# Reading a nanobody interface with a PIN domain protein

The target was a predicted nucleic acid-binding protein from Halobacteria containing a PIN domain, with this sequence: MSQNDWQESRPLVIDTNTALSGLIGGATRKLIVDLERDLRYPEPSFEEIRRNRGVIQERAGLSATAIDELIDRLFKNITLVPEADVLLQYRTAAEATSSHPDADQERQFEGRDEDDVVFLAAAIATGGDIWSDDKVFGHQDYASWFRTEDVIQHGGVEL

The starting binder was this nanobody: EVQLVESGGGVVQPGGSLRLSCAASGFSFGLSRMSWVRQAPGKGPEWVSAISNLGDFTYYADSVKGRFTISRDNSKNTLYLQMNSLRPEDTALYYCAKDSRFHWMRILDISSQGTLVTVSS

This is the structural model for those sequences.
Amino acid sequence: MSQNDWQESRPLVIDTNTALSGLIGGATRKLIVDLERDLRYPEPSFEEIRRNRGVIQERAGLSATAIDELIDRLFKNITLVPEADVLLQYRTAAEATSSHPDADQERQFEGRDEDDVVFLAAAIATGGDIWSDDKVFGHQDYASWFRTEDVIQHGGVEL
Amino acid sequence: EVQLVESGGGVVQPGGSLRLSCAASGFSFGLSRMSWVRQAPGKGPEWVSAISNLGDFTYYADSVKGRFTISRDNSKNTLYLQMNSLRPEDTALYYCAKDSRFHWMRILDISSQGTLVTVSS
Repeated sequence: MSQNDWQESRPLVIDTNTALSGLIGGATRKLIVDLERDLRYPEPSFEEIRRNRGVIQERAGLSATAIDELIDRLFKNITLVPEADVLLQYRTAAEATSSHPDADQERQFEGRDEDDVVFLAAAIATGGDIWSDDKVFGHQDYASWFRTEDVIQHGGVEL
Repeated sequence: EVQLVESGGGVVQPGGSLRLSCAASGFSFGLSRMSWVRQAPGKGPEWVSAISNLGDFTYYADSVKGRFTISRDNSKNTLYLQMNSLRPEDTALYYCAKDSRFHWMRILDISSQGTLVTVSS
């Protein structure tokens, strides 16, 4: 059942895999650049992208001089959610993901990935929704969750 | 930019106790999982313990369960390891690490120094 109500006025928090896909290119980059929705990303997660840009450059097959420019250009279309705002909502987000029955199974298997909580905290802090292909975000009730196929369907971007 | 400085190591007799500290800076400590890793002379690194960013989940290697306690104080950006009932096989350099998952990879940011724990009879 679709519990996701695409509302263009609400911020849309992207997760790290979405951001990395945009840095690599293709449809995800075009969606990030052209989407008419207010895209958000947590400031602490952005700092991790910059800290790990060497690994990103290697995996994407980009030159070292291109990666910094590409990060700057892609994130020009994304508003960072300040660390303080994320921290304020972090415990609420952690409880929402930890107490959901299906989330416990995934968390138990891999150990907890605190980055997943950060994206939900950013969505709560901004009153926004989440764009992620990770099904973990389908196990909470604070934000609508959209996969890339949903963004393609609803976003109005000509690929 | 990640800076981790361990302290509290020393020489102790078997059965003794030590408390290790790790001062952290250069990253969002309160949003990061943290770990302790040790390396005994002539051996590869061995994971010892981990703690979630909020401190609500702790994990231990079987070799240290019941003897070691990991904790953190997010107001002081400090990680701790209380080591009790120490054994000669606990002798090692102890490192704290920022234990983050970046995408599908686990990334450990470990200092180059560590703090030496020697348990000798």

Residues were numbered sequentially along each chain, not by an antibody scheme. The site was mostly helical. One side held target L87, Y90 and R91, next to a charged loop running from Q108 to D113, and met the nanobody's first two binding loops, CDR1 and CDR2. The other side, around target L20, N52, V55, I56 and R59, met the third loop, CDR3.

Each round compared a variant with the reference, the best design up to that point. All structures and binding effects here came from calculation, not experiment.

## CDR1 and CDR2 beside target Y90 and R112

Round 1 swapped D to F at position 56, in CDR2, and the calculation strongly disfavored it. The aspartate had only grazed target R112, and the variant could not be placed reliably on the target. Trading a small acid for a bulky ring near an arginine may have cost a useful attraction.

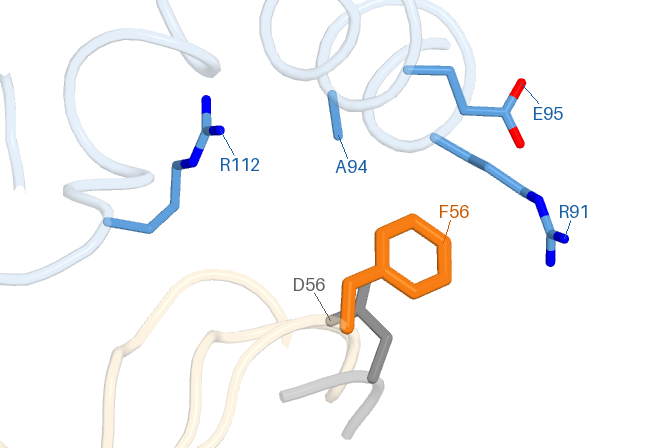
The D to F swap at position 56 near target R91, A94 and R112, with the old side chain gray, the new one orange and target residues blue. Throughout, dashed lines are the polar contacts of just the one model drawn; some don't hold up in repeat predictions, and the text doesn't count them.

Round 2 made three CDR1 swaps: F to L at position 27, S to G at position 28 and R to Y at position 33. The result was far inferior by the score. Binder S28 had hydrogen-bonded to target E83, while binder F27 had brushed target R51 and binder R33 had brushed target G111, R112 and E114. No dependable model of the new complex emerged. Glycine lacks serine's hydroxyl and can loosen a loop, but no one swap could be blamed.

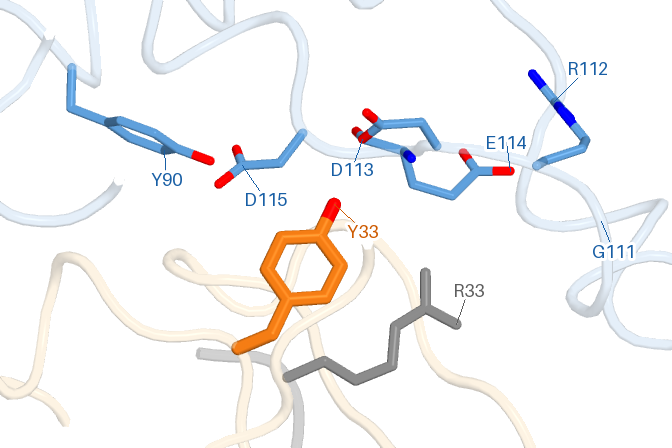
The R to Y swap at position 33, with target Y90 and G111 through D115.

In round 3, N to W at position 53 was heavily disfavored by the calculation. This CDR2 asparagine had rested against target Y90 and E114, hydrogen-bonding to the tyrosine and making a backbone hydrogen bond with the glutamate. The variant's placement was uncertain, but tryptophan was plausibly too large for that space.

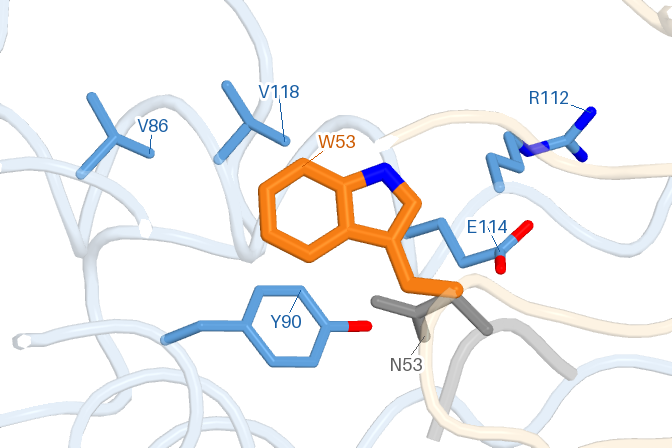
The N to W swap at position 53 among target V86, Y90, E114 and V118.

Round 4 paired N to L at position 53 with F to D at position 57, and was inferior by the score. Leucine could not reproduce asparagine's side-chain hydrogen bond, and aspartate replaced a ring that had lain against target R112. An acid near arginine might look attractive, but without a trustworthy model there was no evidence that the charges met.

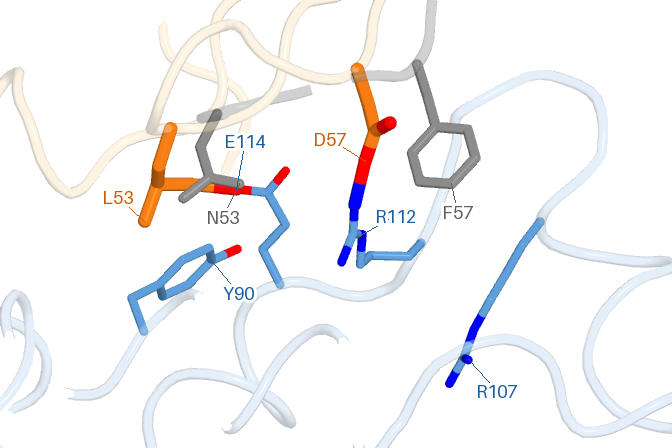
The swaps N to L at position 53 and F to D at position 57, with target Y90, R112 and E114.

Round 5 tried N to A at position 53, which the calculation favored, making this variant the reference. Alanine gave up the hydrogen bond to target Y90 but still sat against its ring and kept the backbone bond with target E114. Elsewhere, binder L31, Y59 and F102 gained contacts with target V86, E110 and T16, respectively. A small methyl group may have let the whole nanobody settle more closely.

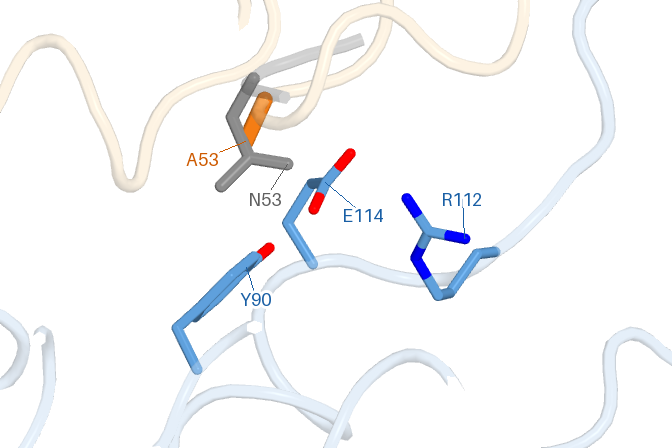
The N to A swap at position 53 beside target Y90, R112 and E114.

With A53 carried forward, round 6 swapped D to I at position 56 and proved far inferior by the score. In this reference, binder D56 formed a salt bridge with target R112. Isoleucine lost that pairing and merely skimmed target R91. Binder M105 gained a contact with target R59, while binder Y59 left target E110. Together with round 1, this suggested that hydrophobic bulk could not stand in for the negative charge.

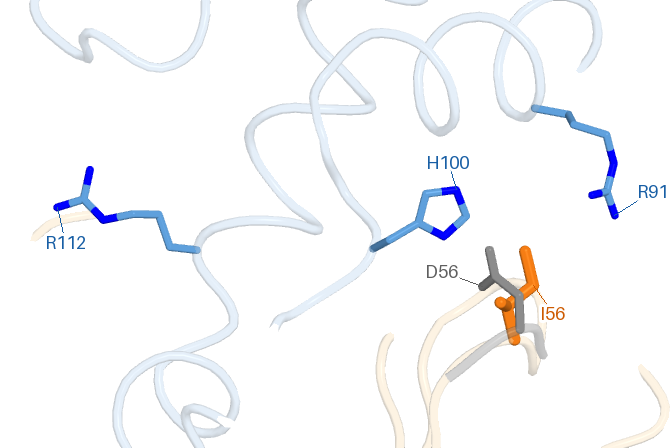
The D to I swap at position 56, with target R91, H100 and R112.

The swap in round 7, L to F at position 54, was strongly disfavored by the calculation. Leucine had nestled against target Y90 and R91, whereas the variant had no reliable bound arrangement. Both side chains are hydrophobic, so the ring's size or flat shape was a likelier problem than its polarity.

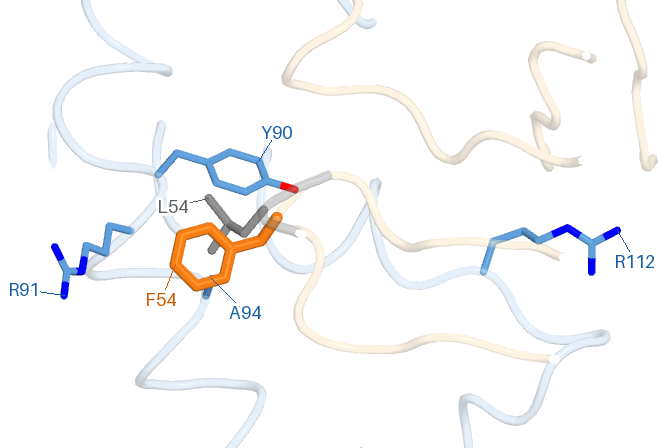
The L to F swap at position 54 near target Y90, R91 and A94.

Round 8 combined S to N at position 52 with A to S at position 53. By the score, the pair was inferior. Position 52 made only glancing contact before and after. The new binder S53 kept alanine's contacts and added hydrogen bonds to target Y90 and E114, though binder Y59 lost its contact with target E110. Polar groups must shed water to bond at an interface, which may explain why the extra bonds brought no net benefit.

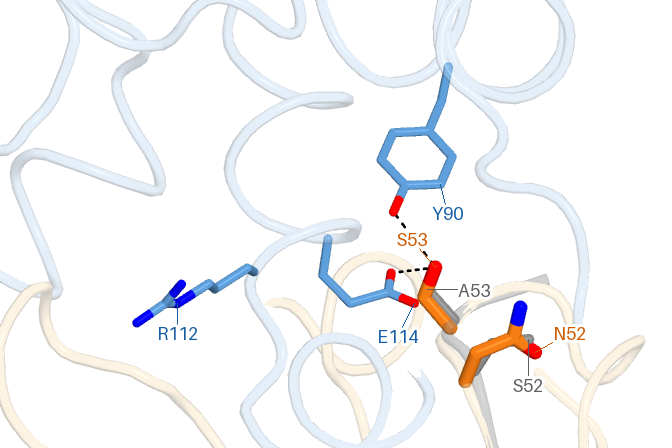
The swaps S to N at position 52 and A to S at position 53, with target Y90, R112 and E114.

## Charged residues around CDR2 and CDR3

Round 9 introduced F to E at position 57 and W to E at position 104. This design was superior by the score, and both swaps entered the reference. Binder E57 still lay along target R112 and now formed a salt bridge with it. In CDR3, tryptophan's contacts with target L20 and R59 gave way to a faint touch on target Q108.

Binder R33 also gained a hydrogen bond to the backbone of target E110, binder R101 a salt bridge with target D113, and binder H103 a hydrogen bond to target R59, while some packing against target N17, F109 and E110 disappeared. Glutamate reaches farther than the aspartate of round 4 and may have suited the arginine better, but neither acid was tested alone.

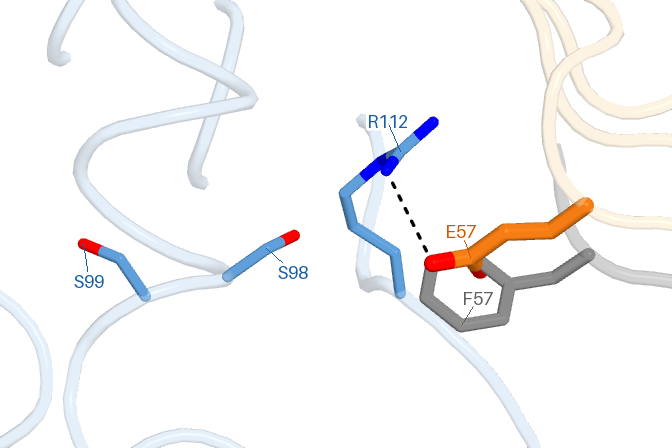
The F to E swap at position 57, with target S98, S99 and R112.

In round 10, S to G at position 52 and D to E at position 109 were together disfavored by the calculation. Position 52 stayed marginal to the interface, and binder Y59 regained target E110. At the end of CDR3, aspartate had scarcely reached target R51, but the longer glutamate came close to target E48. Repulsion between those acids, or extra flexibility from glycine, could have been responsible.

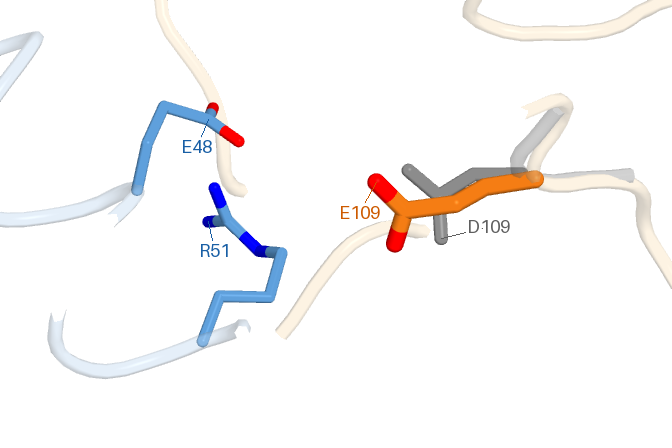
The D to E swap at position 109 near target E48 and R51.

Round 11 swapped A to Q at position 53 and K to R at position 98, giving a design far inferior by the score. Glutamine pressed against target Y90 and E114, but the backbone hydrogen bond was gone. At the base of CDR3, arginine behaved like lysine, pairing with target E48 while lying near the positive target R51. New contacts with target F109 and V55 did not compensate. Crowding at position 53 would fit the earlier rounds, although the swaps were not separated.

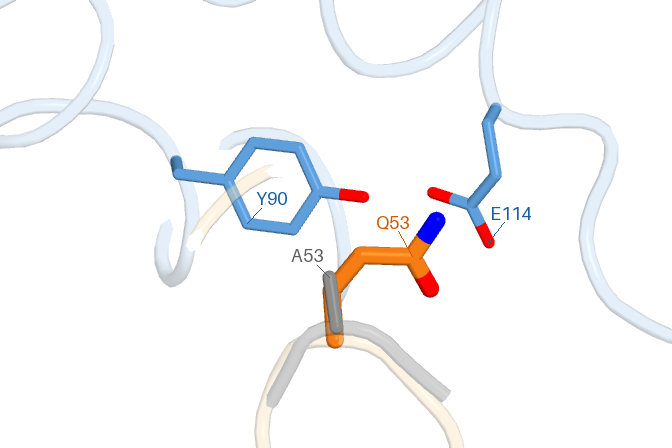
The A to Q swap at position 53 beside target Y90 and E114.

Round 12 changed L to E at position 54, and the calculation disfavored it by a wide margin. Glutamate stayed against target Y90 and replaced leucine's packing against target R91 with a salt bridge. Read alongside round 7, this suggested that a well-fitted aliphatic side chain mattered more here than a charge pair, perhaps because partly burying an acid is costly.

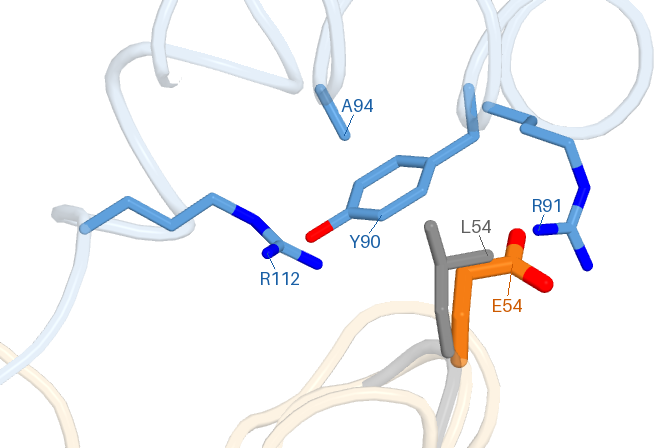
The L to E swap at position 54, with target Y90, R91 and A94.

## CDR3 and CDR1 against the target helices

Round 13 brought together G to L at position 30, H to Y at position 103 and E to G at position 104. The calculation favored the trio, which became the reference. Binder L30 rested on target L87, which glycine had hardly reached, and binder L31 picked up target E83.

Histidine had hydrogen-bonded to target N17 and R59. Tyrosine kept its packing against target L20 and R59, added V55 and made a backbone hydrogen bond with R59, so the larger ring may have covered this surface better. Binder G104 made no lasting contact. This round alone could not apportion the credit.

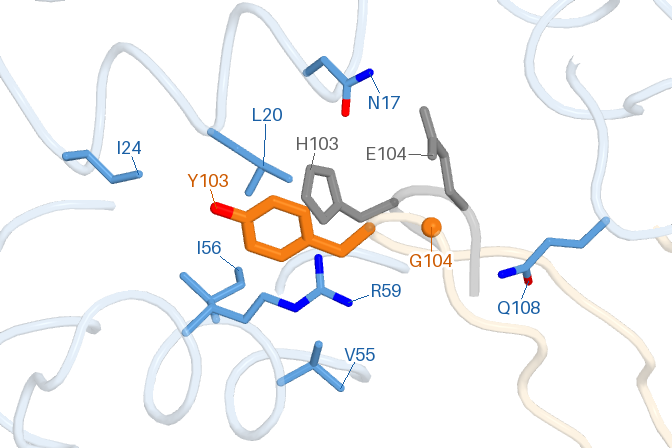
The swaps H to Y at position 103 and E to G at position 104, with target N17, L20, V55, R59 and Q108.

Round 14, with F to T at position 102 and G to L at position 104, was far inferior by the score. Binder F102 had spanned target I49, N52, V55 and I56, of which threonine retained only I56. Leucine just brushed target N17. Binder Y103 also lost target V55 and its backbone bond with target R59. Shrinking the ring probably left a largely hydrophobic patch underfilled, although replacing glycine could also have distorted the loop.

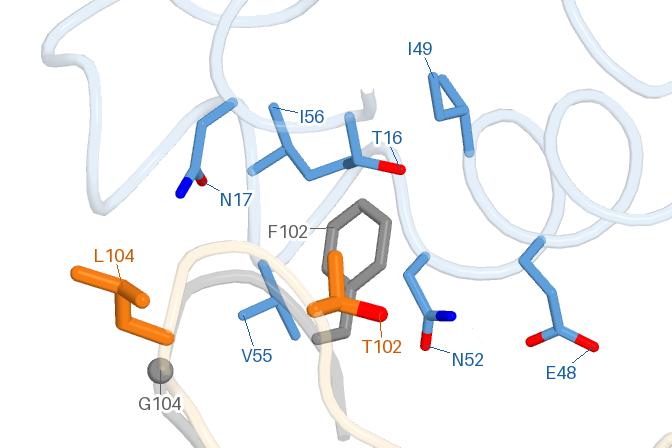
The swaps F to T at position 102 and G to L at position 104, with target N17, I49, N52, V55 and I56.

Round 15 swapped L to G at position 30 and came out about level by the score, so the reference kept leucine. Packing against target L87 faded, as did binder L31's contact with target E83. Those contacts apparently added little, which pointed to the CDR3 pair as the likelier source of round 13's gain.

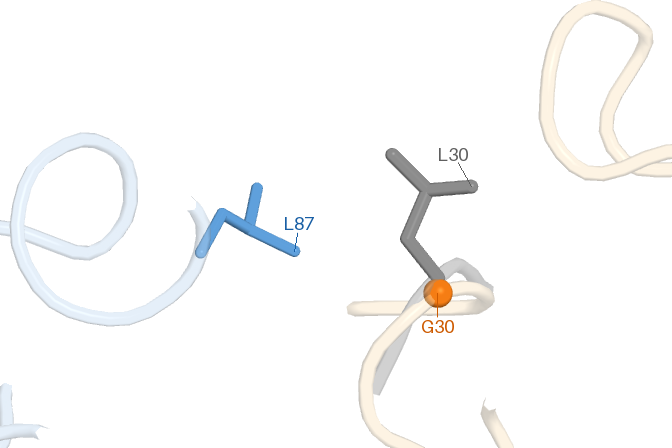
The L to G swap at position 30 beside target L87.

Round 16 combined Y to L at position 59, F to L at position 102 and G to K at position 104, a set the calculation disfavored. Just beyond CDR2, binder Y59 had lain against target E110 and G111, which leucine only skimmed. Binder L102 held target N52 and I56 but lost I49 and V55, and binder K104 scarcely met target N17. Binder R101 traded packing against target F109 for a salt bridge with target E110. Binder Y103 lost the same contacts as in round 14, suggesting that its fit depended on its neighbors.

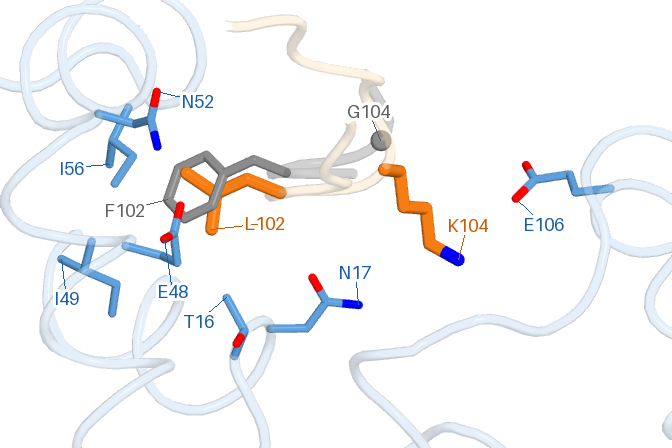
The swaps F to L at position 102 and G to K at position 104, with target N17, I49, N52 and I56.

## The interface as a whole

The best design was that of round 13, far superior to the start by the score and with a confidently predicted interface. It differed from the start in carrying L30, A53, E57, Y103 and G104: EVQLVESGGGVVQPGGSLRLSCAASGFSFLLSRMSWVRQAPGKGPEWVSAISALGDETYYADSVKGRFTISRDNSKNTLYLQMNSLRPEDTALYYCAKDSRFYGMRILDISSQGTLVTVSS

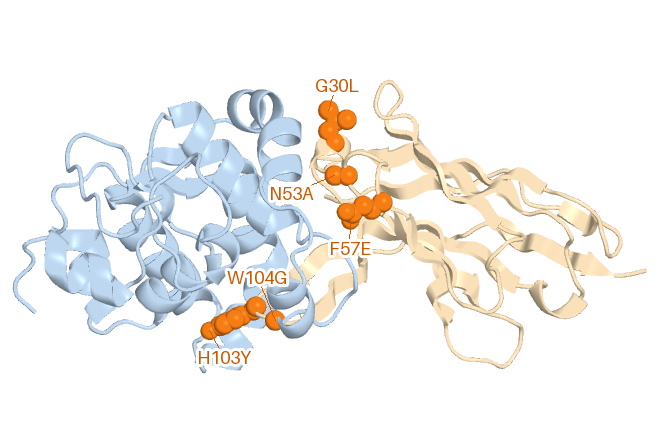
The whole final complex, with the target pale blue, the binder pale orange and side chains that differ from the start as orange spheres.

The predictions favored a close-fitting CDR2, with a small alanine at position 53 against target Y90, an aliphatic leucine at 54 against target Y90 and R91, and acids at 56 and 57 paired with target R112. In CDR3 they favored aromatic rings at 102 and 103 over the helical surface around target V55, with glycine at 104. The evidence at 57 and in CDR3 came only from combined swaps. Binder S28, L31, R33, Y59, K98 and R101 supplied supporting contacts, while position 30 accepted either leucine or glycine.

The calculation disfavored designs with bulk at 53, a phenyl ring or an acid at 54, a hydrophobic residue at 56, a smaller side chain at 102, or a longer acid at 109 near target E48. An added hydrogen bond or salt bridge did not by itself ensure better predicted binding, and the favored designs paired charges around the target's loop while keeping snug hydrophobic contact with its helices.